The target is a polymerase beta nucleotidyltransferase domain-containing protein from the Parcubacteria group, possibly a single domain of it.

Target sequence: MEITDKIKNISDKIVAEYKPEKIILFGSFAWGNPTKDSDIDLLVVKKSDKSPFDRVRDVYRIIFSMGGAIDILVYTPEQIERRKKINDPFILKIINEGKLLYAR

Its binding site is mostly helical, with an adjoining strand, and the binder is a 122-residue nanobody.

Starting sequence: QVQLVESGGGSVQPGGSLRLSCVVSGYTSSNDRNGWFRQVPGKGLEWVSGIRRNSGSTYYADSVKGRFTISQDNAKNTVYLQMNSLKPEDTAMYYCAAFVYDPDQEDARAYWGKGTQVTVSS

Modelled complex:
Amino acid sequence: MEITDKIKNISDKIVAEYKPEKIILFGSFAWGNPTKDSDIDLLVVKKSDKSPFDRVRDVYRIIFSMGGAIDILVYTPEQIERRKKINDPFILKIINEGKLLYAR
Amino acid sequence: QVQLVESGGGSVQPGGSLRLSCVVSGYTSSNDRNGWFRQVPGKGLEWVSGIRRNSGSTYYADSVKGRFTISQDNAKNTVYLQMNSLKPEDTAMYYCAAFVYDPDQEDARAYWGKGTQVTVSS
Repeated sequence: MEITDKIKNISDKIVAEYKPEKIILFGSFAWGNPTKDSDIDLLVVKKSDKSPFDRVRDVYRIIFSMGGAIDILVYTPEQIERRKKINDPFILKIINEGKLLYAR
Repeated sequence: QVQLVESGGGSVQPGGSLRLSCVVSGYTSSNDRNGWFRQVPGKGLEWVSGIRRNSGSTYYADSVKGRFTISQDNAKNTVYLQMNSLKPEDTAMYYCAAFVYDPDQEDARAYWGKGTQVTVSS
């Protein structure tokens, strides 16, 4: 399976089963020079009262069968807004330079 | 970066025992959690057991309570899963996980091993 097809399939499965607000691709596959050893980096934005640990676990339960080398971050919309307000360079880079894969 | 290597899998008869080990490298400090998950082909990932590194608190799925024991040796950065009274339904690929909390980003990241196969058959 080609990497772009794998990324699309991962995103589609998260959308179908987790129903997030957004999915943003970041890291080497979005803005760098990926290698065969590069991780697929996804930021999933989901309204949730669950802990960061539980949110990440829930997404991995959905996509684990799709292979390794997938890094998942799950932020709430409120977390995104807080990081934007403090000009967090990590979150700003993902939002401004990442590849939007899905938005509700 | 954090890497995890599982070992100790194999084939046993029902009622047998196995001890899985997971060596975590690249791991510095944290209030992190470690856990064991398993996957049967064609099914989703099932959580098996977890341990909080700081407190040592342990947690188990109902299907393994009383039969499996998770433990850790933090000096060796190793997590163990002692599996007793094994049943055919315990047959799966077993994965070790480390969950790392980043207080600056307020997020959790998961790191996974490649898995070790456990097969229980009569």

Numbering runs sequentially along each chain, without an antibody scheme. Initially, the binder's CDR3 loop reaches from target Pro52 and Phe53, across the strand at Leu73 and Tyr75, to Arg82 and Arg83. Its framework covers target Arg57, Tyr60, Arg61 and Phe64. Every binding outcome here rests on assessing a predicted interface, so structures and outcomes alike are computed, not measured.

## Round 1: four CDR3 positions

Once p.Phe99Trp, p.Tyr101Leu, p.Asp104Ser and p.Arg109Ile are made, the binder is predicted to grip far more loosely than the starting design. Originally, binder Phe99 and Tyr101 meet target Phe53, the Asp104 backbone bonds to target Arg83, and Arg109 rests on target Leu73. The variant cannot be placed reliably. Reshaping both aromatics may spoil the fit, but no single swap can be blamed, and none is kept.

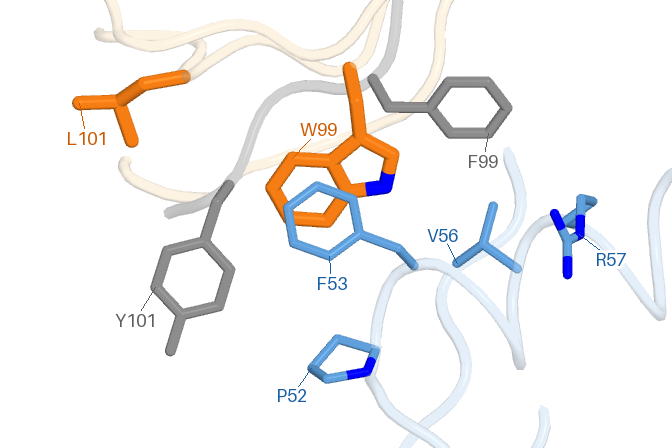
Swaps p.Phe99Trp and p.Tyr101Leu are overlaid on the earlier pose, with old side chains gray, new ones orange, and target Pro52, Phe53, Val56 and Arg57 blue. Dashes in these pictures mark polar contacts in a single prediction; the text goes by what most predictions agree on, which may be fewer bonds.

## Round 2: both flanks of CDR3

The computed consequence of p.Phe99Tyr, p.Tyr101Ile, p.Ala108Leu and p.Arg109Ser is a large loss in complex formation. Three of the replaced residues surround target Phe53, and the fourth contacts target Leu73. No dependable pose emerges, so crowding and lost packing both remain possible causes. The starting design stays.

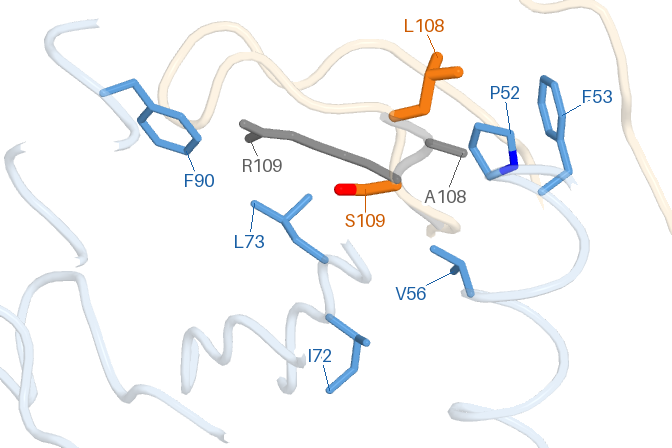
Swaps p.Ala108Leu and p.Arg109Ser are overlaid on the earlier pose near target Pro52, Phe53 and Leu73.

## Round 3: threonine at 104

Incorporating p.Asp104Thr is expected to boost affinity. Both residues hydrogen-bond to target Arg83 through their backbone, so the contacts do not explain the gain. This variant becomes the running best.

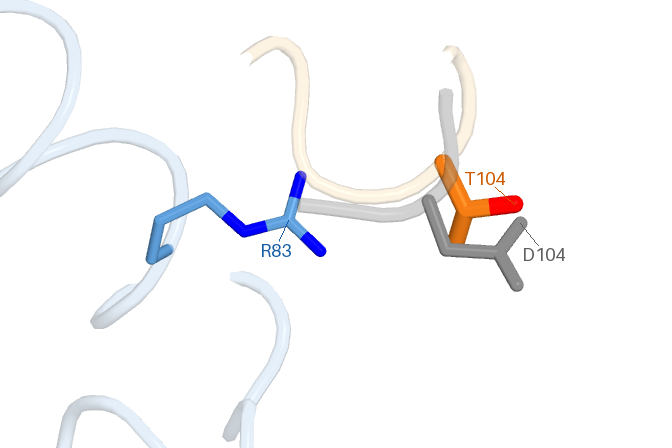
Swap p.Asp104Thr appears beside target Arg83.

## Round 4: positions 104 and 107

With p.Thr104Ser and p.Asp107Asn, modelled binding improves. Binder position 104 keeps its backbone bond. Position 107 still lies against target Tyr75, but its hydrogen bond moves from that residue to the backbone of target Val74, plausibly because an amide can donate where a carboxylate cannot. Binder Arg109 gains a salt bridge to target Asp71, while binder Leu45 leaves target Arg61. Both swaps carry forward.

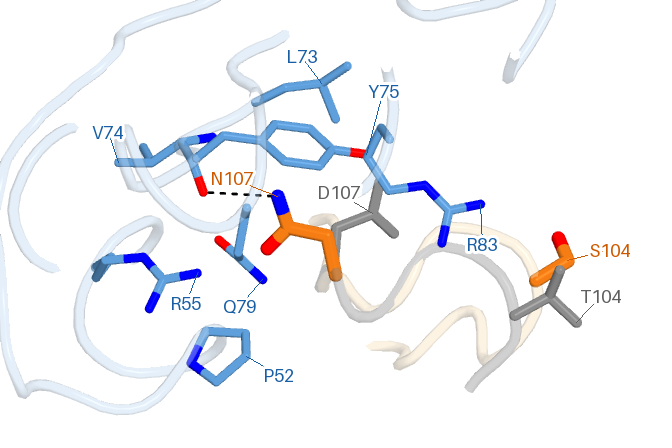
Swaps p.Asp107Asn and p.Thr104Ser appear with target Val74, Tyr75 and Arg83.

## Round 5: glycine at 31

After p.Asn31Gly, the binder shows roughly the same predicted affinity as the running best. Either residue only grazes target Phe53, suggesting that this CDR1 side chain contributes little. Asn31 stays.

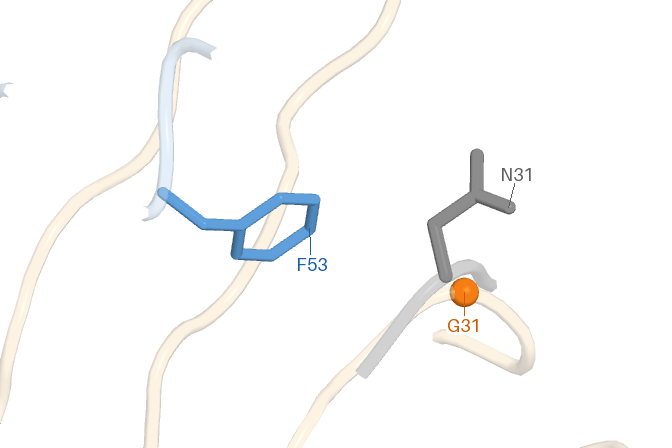
Swap p.Asn31Gly is shown near target Phe53.

## Round 6: arginine at 108

The computed effect of p.Ala108Arg on binding is strongly unfavorable. Binder Ala108 nestles against target Pro52 and Phe53, a nonpolar spot probably ill suited to a long, charged side chain. The variant has no trustworthy pose and is dropped.

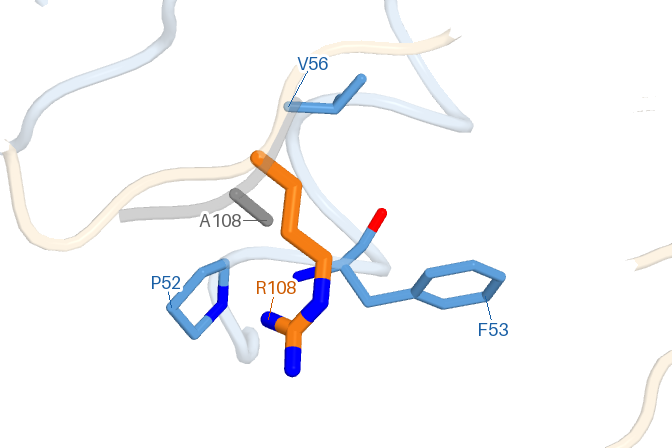
Swap p.Ala108Arg is drawn with target Pro52, Phe53 and Val56.

## Round 7: proline at 108

Once p.Ala108Pro is made, the binder is expected to hold the target far more loosely. Alanine's packing gives way to an uncertain placement. Proline is nonpolar, but it restricts the backbone and removes an amide hydrogen, which may distort the loop. The swap is discarded.

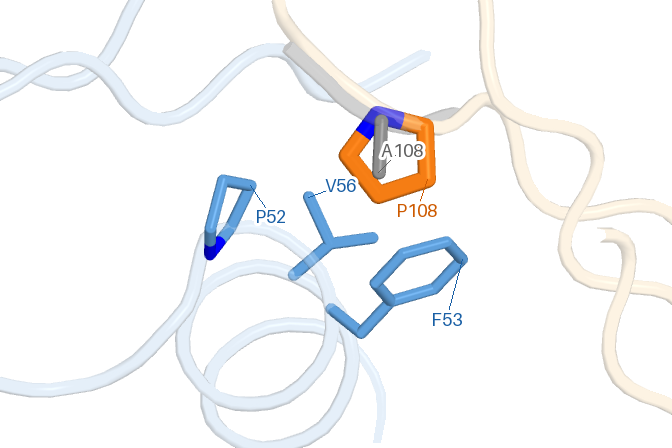
Swap p.Ala108Pro is drawn with target Pro52, Phe53 and Val56.

## Round 8: positions 99 and 104

For p.Phe99Asn with p.Ser104Glu, the predicted consequence is a large loss of binding. Binder Phe99 spans target Phe53, Val56 and Arg57, whereas asparagine reaches only Phe53, adding a bond to its backbone. Binder Glu104 keeps the backbone bond to target Arg83.

Binder Gln105 trades its backbone bond to target Tyr75 for side-chain bonds to Tyr75 and Asp88, and binder Asn107 bonds to target Arg55. These polar contacts apparently cannot replace aromatic packing, although the added charge may also cost. Neither swap is kept.

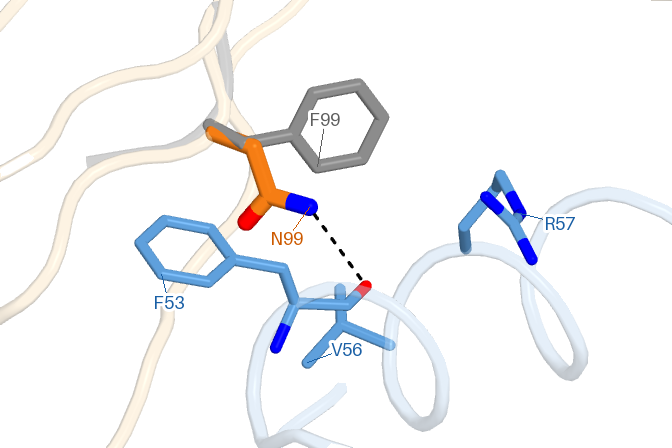
Swap p.Phe99Asn appears with target Phe53, Val56 and Arg57.

## Round 9: CDR1 and CDR3 together

Incorporating p.Asn31Pro, p.Arg33Gly, p.Tyr101Gln and p.Arg109Val is predicted to reduce affinity sharply. In the running best, binder Arg33 and Tyr101 press on target Phe53, and binder Arg109 engages target Asp71 and Leu73. Smaller replacements may strip both patches, but the variant cannot be positioned with confidence. It is set aside.

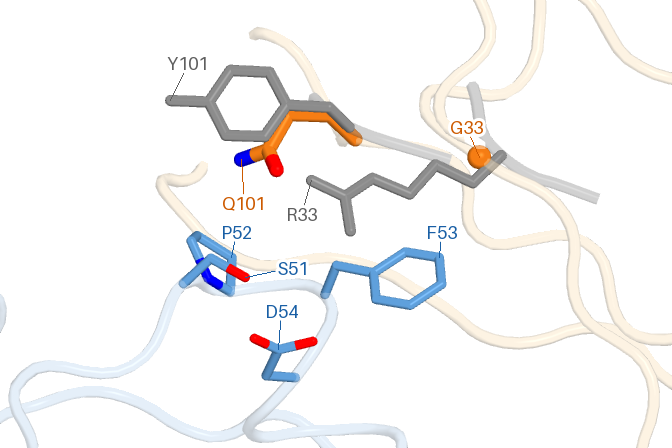
Swaps p.Arg33Gly and p.Tyr101Gln appear near target Ser51, Pro52, Phe53 and Asp54.

## Round 10: charges at 31 and 101

With p.Asn31Lys and p.Tyr101Asp, modelled binding weakens greatly, leaving no reliable pose. Binder Asn31 is peripheral, while Tyr101 covers target Pro52 and Phe53. Putting a carboxylate against those rings is the likelier cause, though it is not tested alone. Both swaps are dropped.

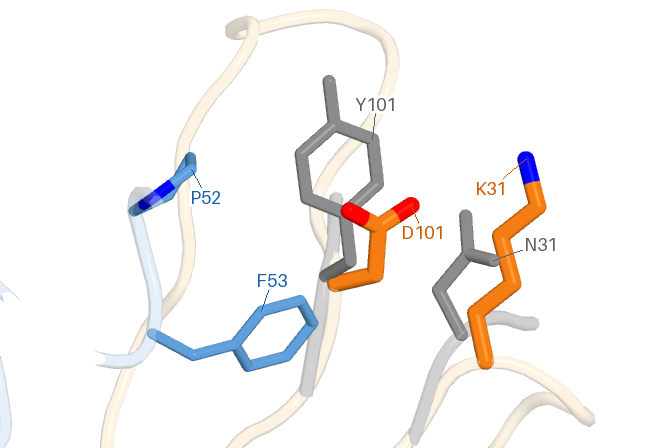
Swaps p.Tyr101Asp and p.Asn31Lys are shown with target Pro52 and Phe53.

## Round 11: four contact positions

After p.Arg33Glu, p.Ser104Gly, p.Gln105Tyr and p.Ala108Val, predicted affinity is about level with the running best. Binder Glu33 stays on target Phe53 and adds a salt bridge to Arg57. Positions 104 and 105 keep their contacts, and Val108 extends to target Val56. Binder Arg52 also meets target Phe53, and Asn107 shifts from target Val74 toward Leu73 and Tyr75. The added contacts bring no net benefit, and the running best stands.

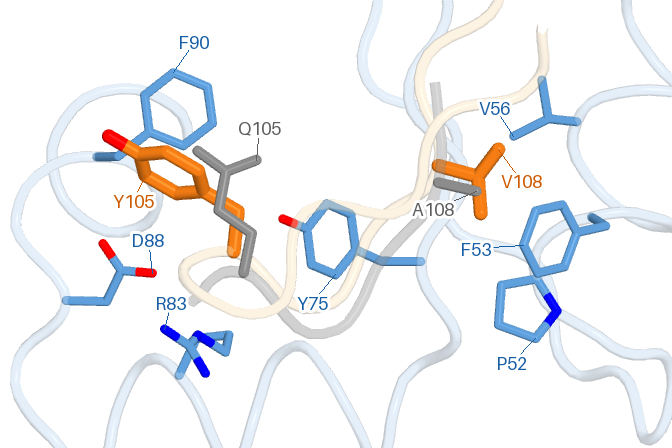
Swaps p.Ala108Val and p.Gln105Tyr appear with target Phe53, Val56, Tyr75 and Phe90.

## Round 12: valine at 108 alone

On its own, p.Ala108Val has a favorable computed effect on binding. Valine retains target Pro52 and Phe53 and adds Val56, probably filling nonpolar space that alanine leaves empty. Binder Asn107 exchanges its bond to target Val74 for one to Tyr75 and settles against Leu73, while binder Tyr101 loses target Pro52. The swap is kept, and its three companions in round 11 appear collectively to cancel its benefit.

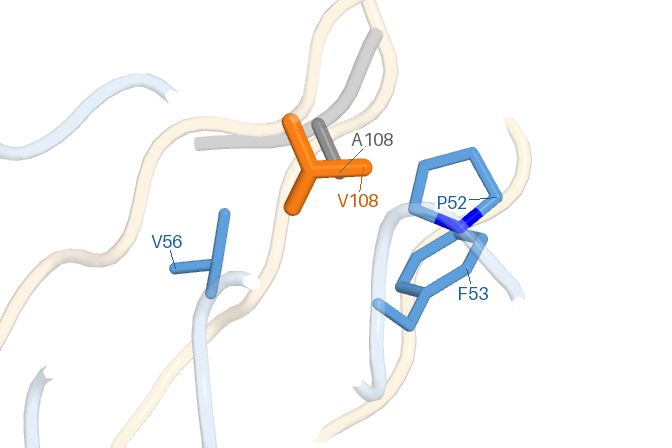
Swap p.Ala108Val is shown against target Pro52, Phe53 and Val56.

## Round 13: a shorter acid at 106

Once p.Glu106Asp is made, the binder is predicted to grip about as tightly as the running best. Salt bridges to target Arg82 and Arg83 give way to packing against Arg83 and a further hydrogen bond to target Gln79, seemingly an even exchange. Glu106 stays.

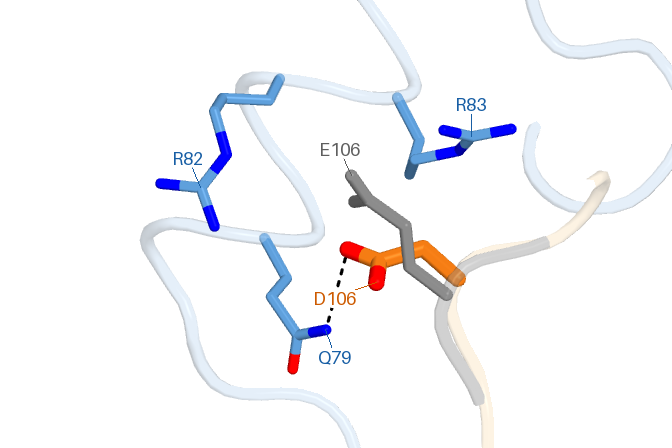
Swap p.Glu106Asp appears with target Gln79, Arg82 and Arg83.

## Round 14: position 104 again

Swapping in p.Ser104Thr makes no appreciable difference to modelled complex formation. The backbone bond to target Arg83 persists, and Ser104 is retained. This equivalence suggests that Asn107 drives the gain in round 4, although the background differs.

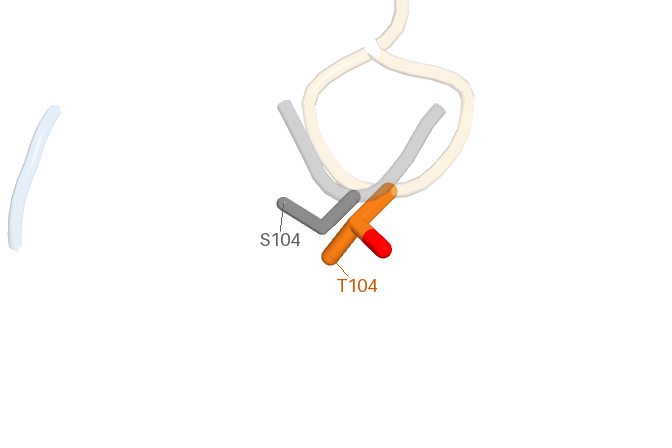
Swap p.Ser104Thr is shown with no target residue near enough to draw.

## Round 15: glycine at 109

Incorporating p.Arg109Gly is expected to reduce affinity severely. Binder Arg109 lies along target Leu73, and without it no convincing pose forms. Glycine removes that packing and may also loosen the loop. Arginine stays, and its replacement could contribute to the losses in rounds 1, 2 and 9.

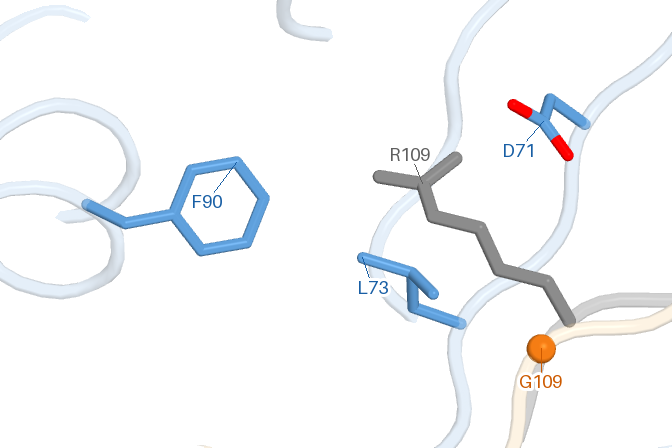
Swap p.Arg109Gly is drawn with target Asp71, Leu73 and Phe90.

## Round 16: three acids and a serine

With p.Asp32Asn, p.Asp102Asn, p.Ser104Thr and p.Glu106Asp, predicted binding improves. Neither replaced aspartate has a steady target contact. Afterward, binder Asn32 merely brushes target Phe53 and Asn102 still has no lasting partner. Thr104 and Asp106 repeat the contacts they make when tried singly, where each is neutral. Removing negative charge may help, but the contacts do not explain the gain. All four swaps carry forward.

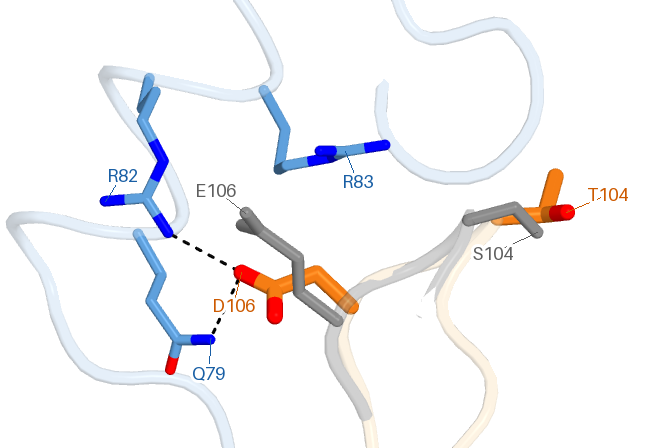
Swaps p.Glu106Asp and p.Ser104Thr appear with target Gln79, Arg82 and Arg83.

## The resulting design

The round 16 design is the overall best, predicted to bind far better than the start. It carries p.Asp32Asn, p.Asp102Asn, p.Asp104Thr, p.Glu106Asp, p.Asp107Asn and p.Ala108Val.

Final sequence: QVQLVESGGGSVQPGGSLRLSCVVSGYTSSNNRNGWFRQVPGKGLEWVSGIRRNSGSTYYADSVKGRFTISQDNAKNTVYLQMNSLKPEDTAMYYCAAFVYNPTQDNVRAYWGKGTQVTVSS

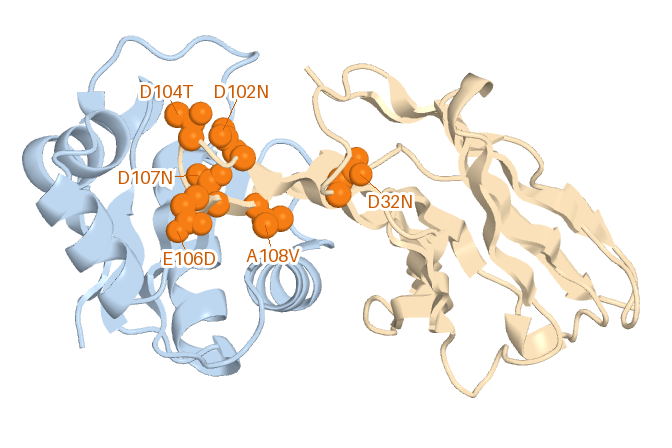
The whole final complex shows the target in pale blue and the binder in pale orange, with side chains changed from the start as orange spheres.

The predictions favor a binder that encloses target Phe53 and its neighbors with aromatics at 99 and 101 and a compact, nonpolar valine at 108. Along the target strand, they favor neutral Asn107 against Leu73 and Tyr75, and long, basic Arg109 over Leu73 and near Asp71. Binder positions 104 to 106 bond through their backbone and allow some variety, including serine or threonine at 104 and either acid at 106. Binder Phe37, Leu45, Tyr95, Ala110 and Trp112 cover the target helix from Arg57 to Phe64, though no swap tests them.

The predictions argue against arginine or proline at 108 and glycine at 109. Less certainly, because those swaps come in groups, they also argue against giving up the aromatic rings at 99 and 101.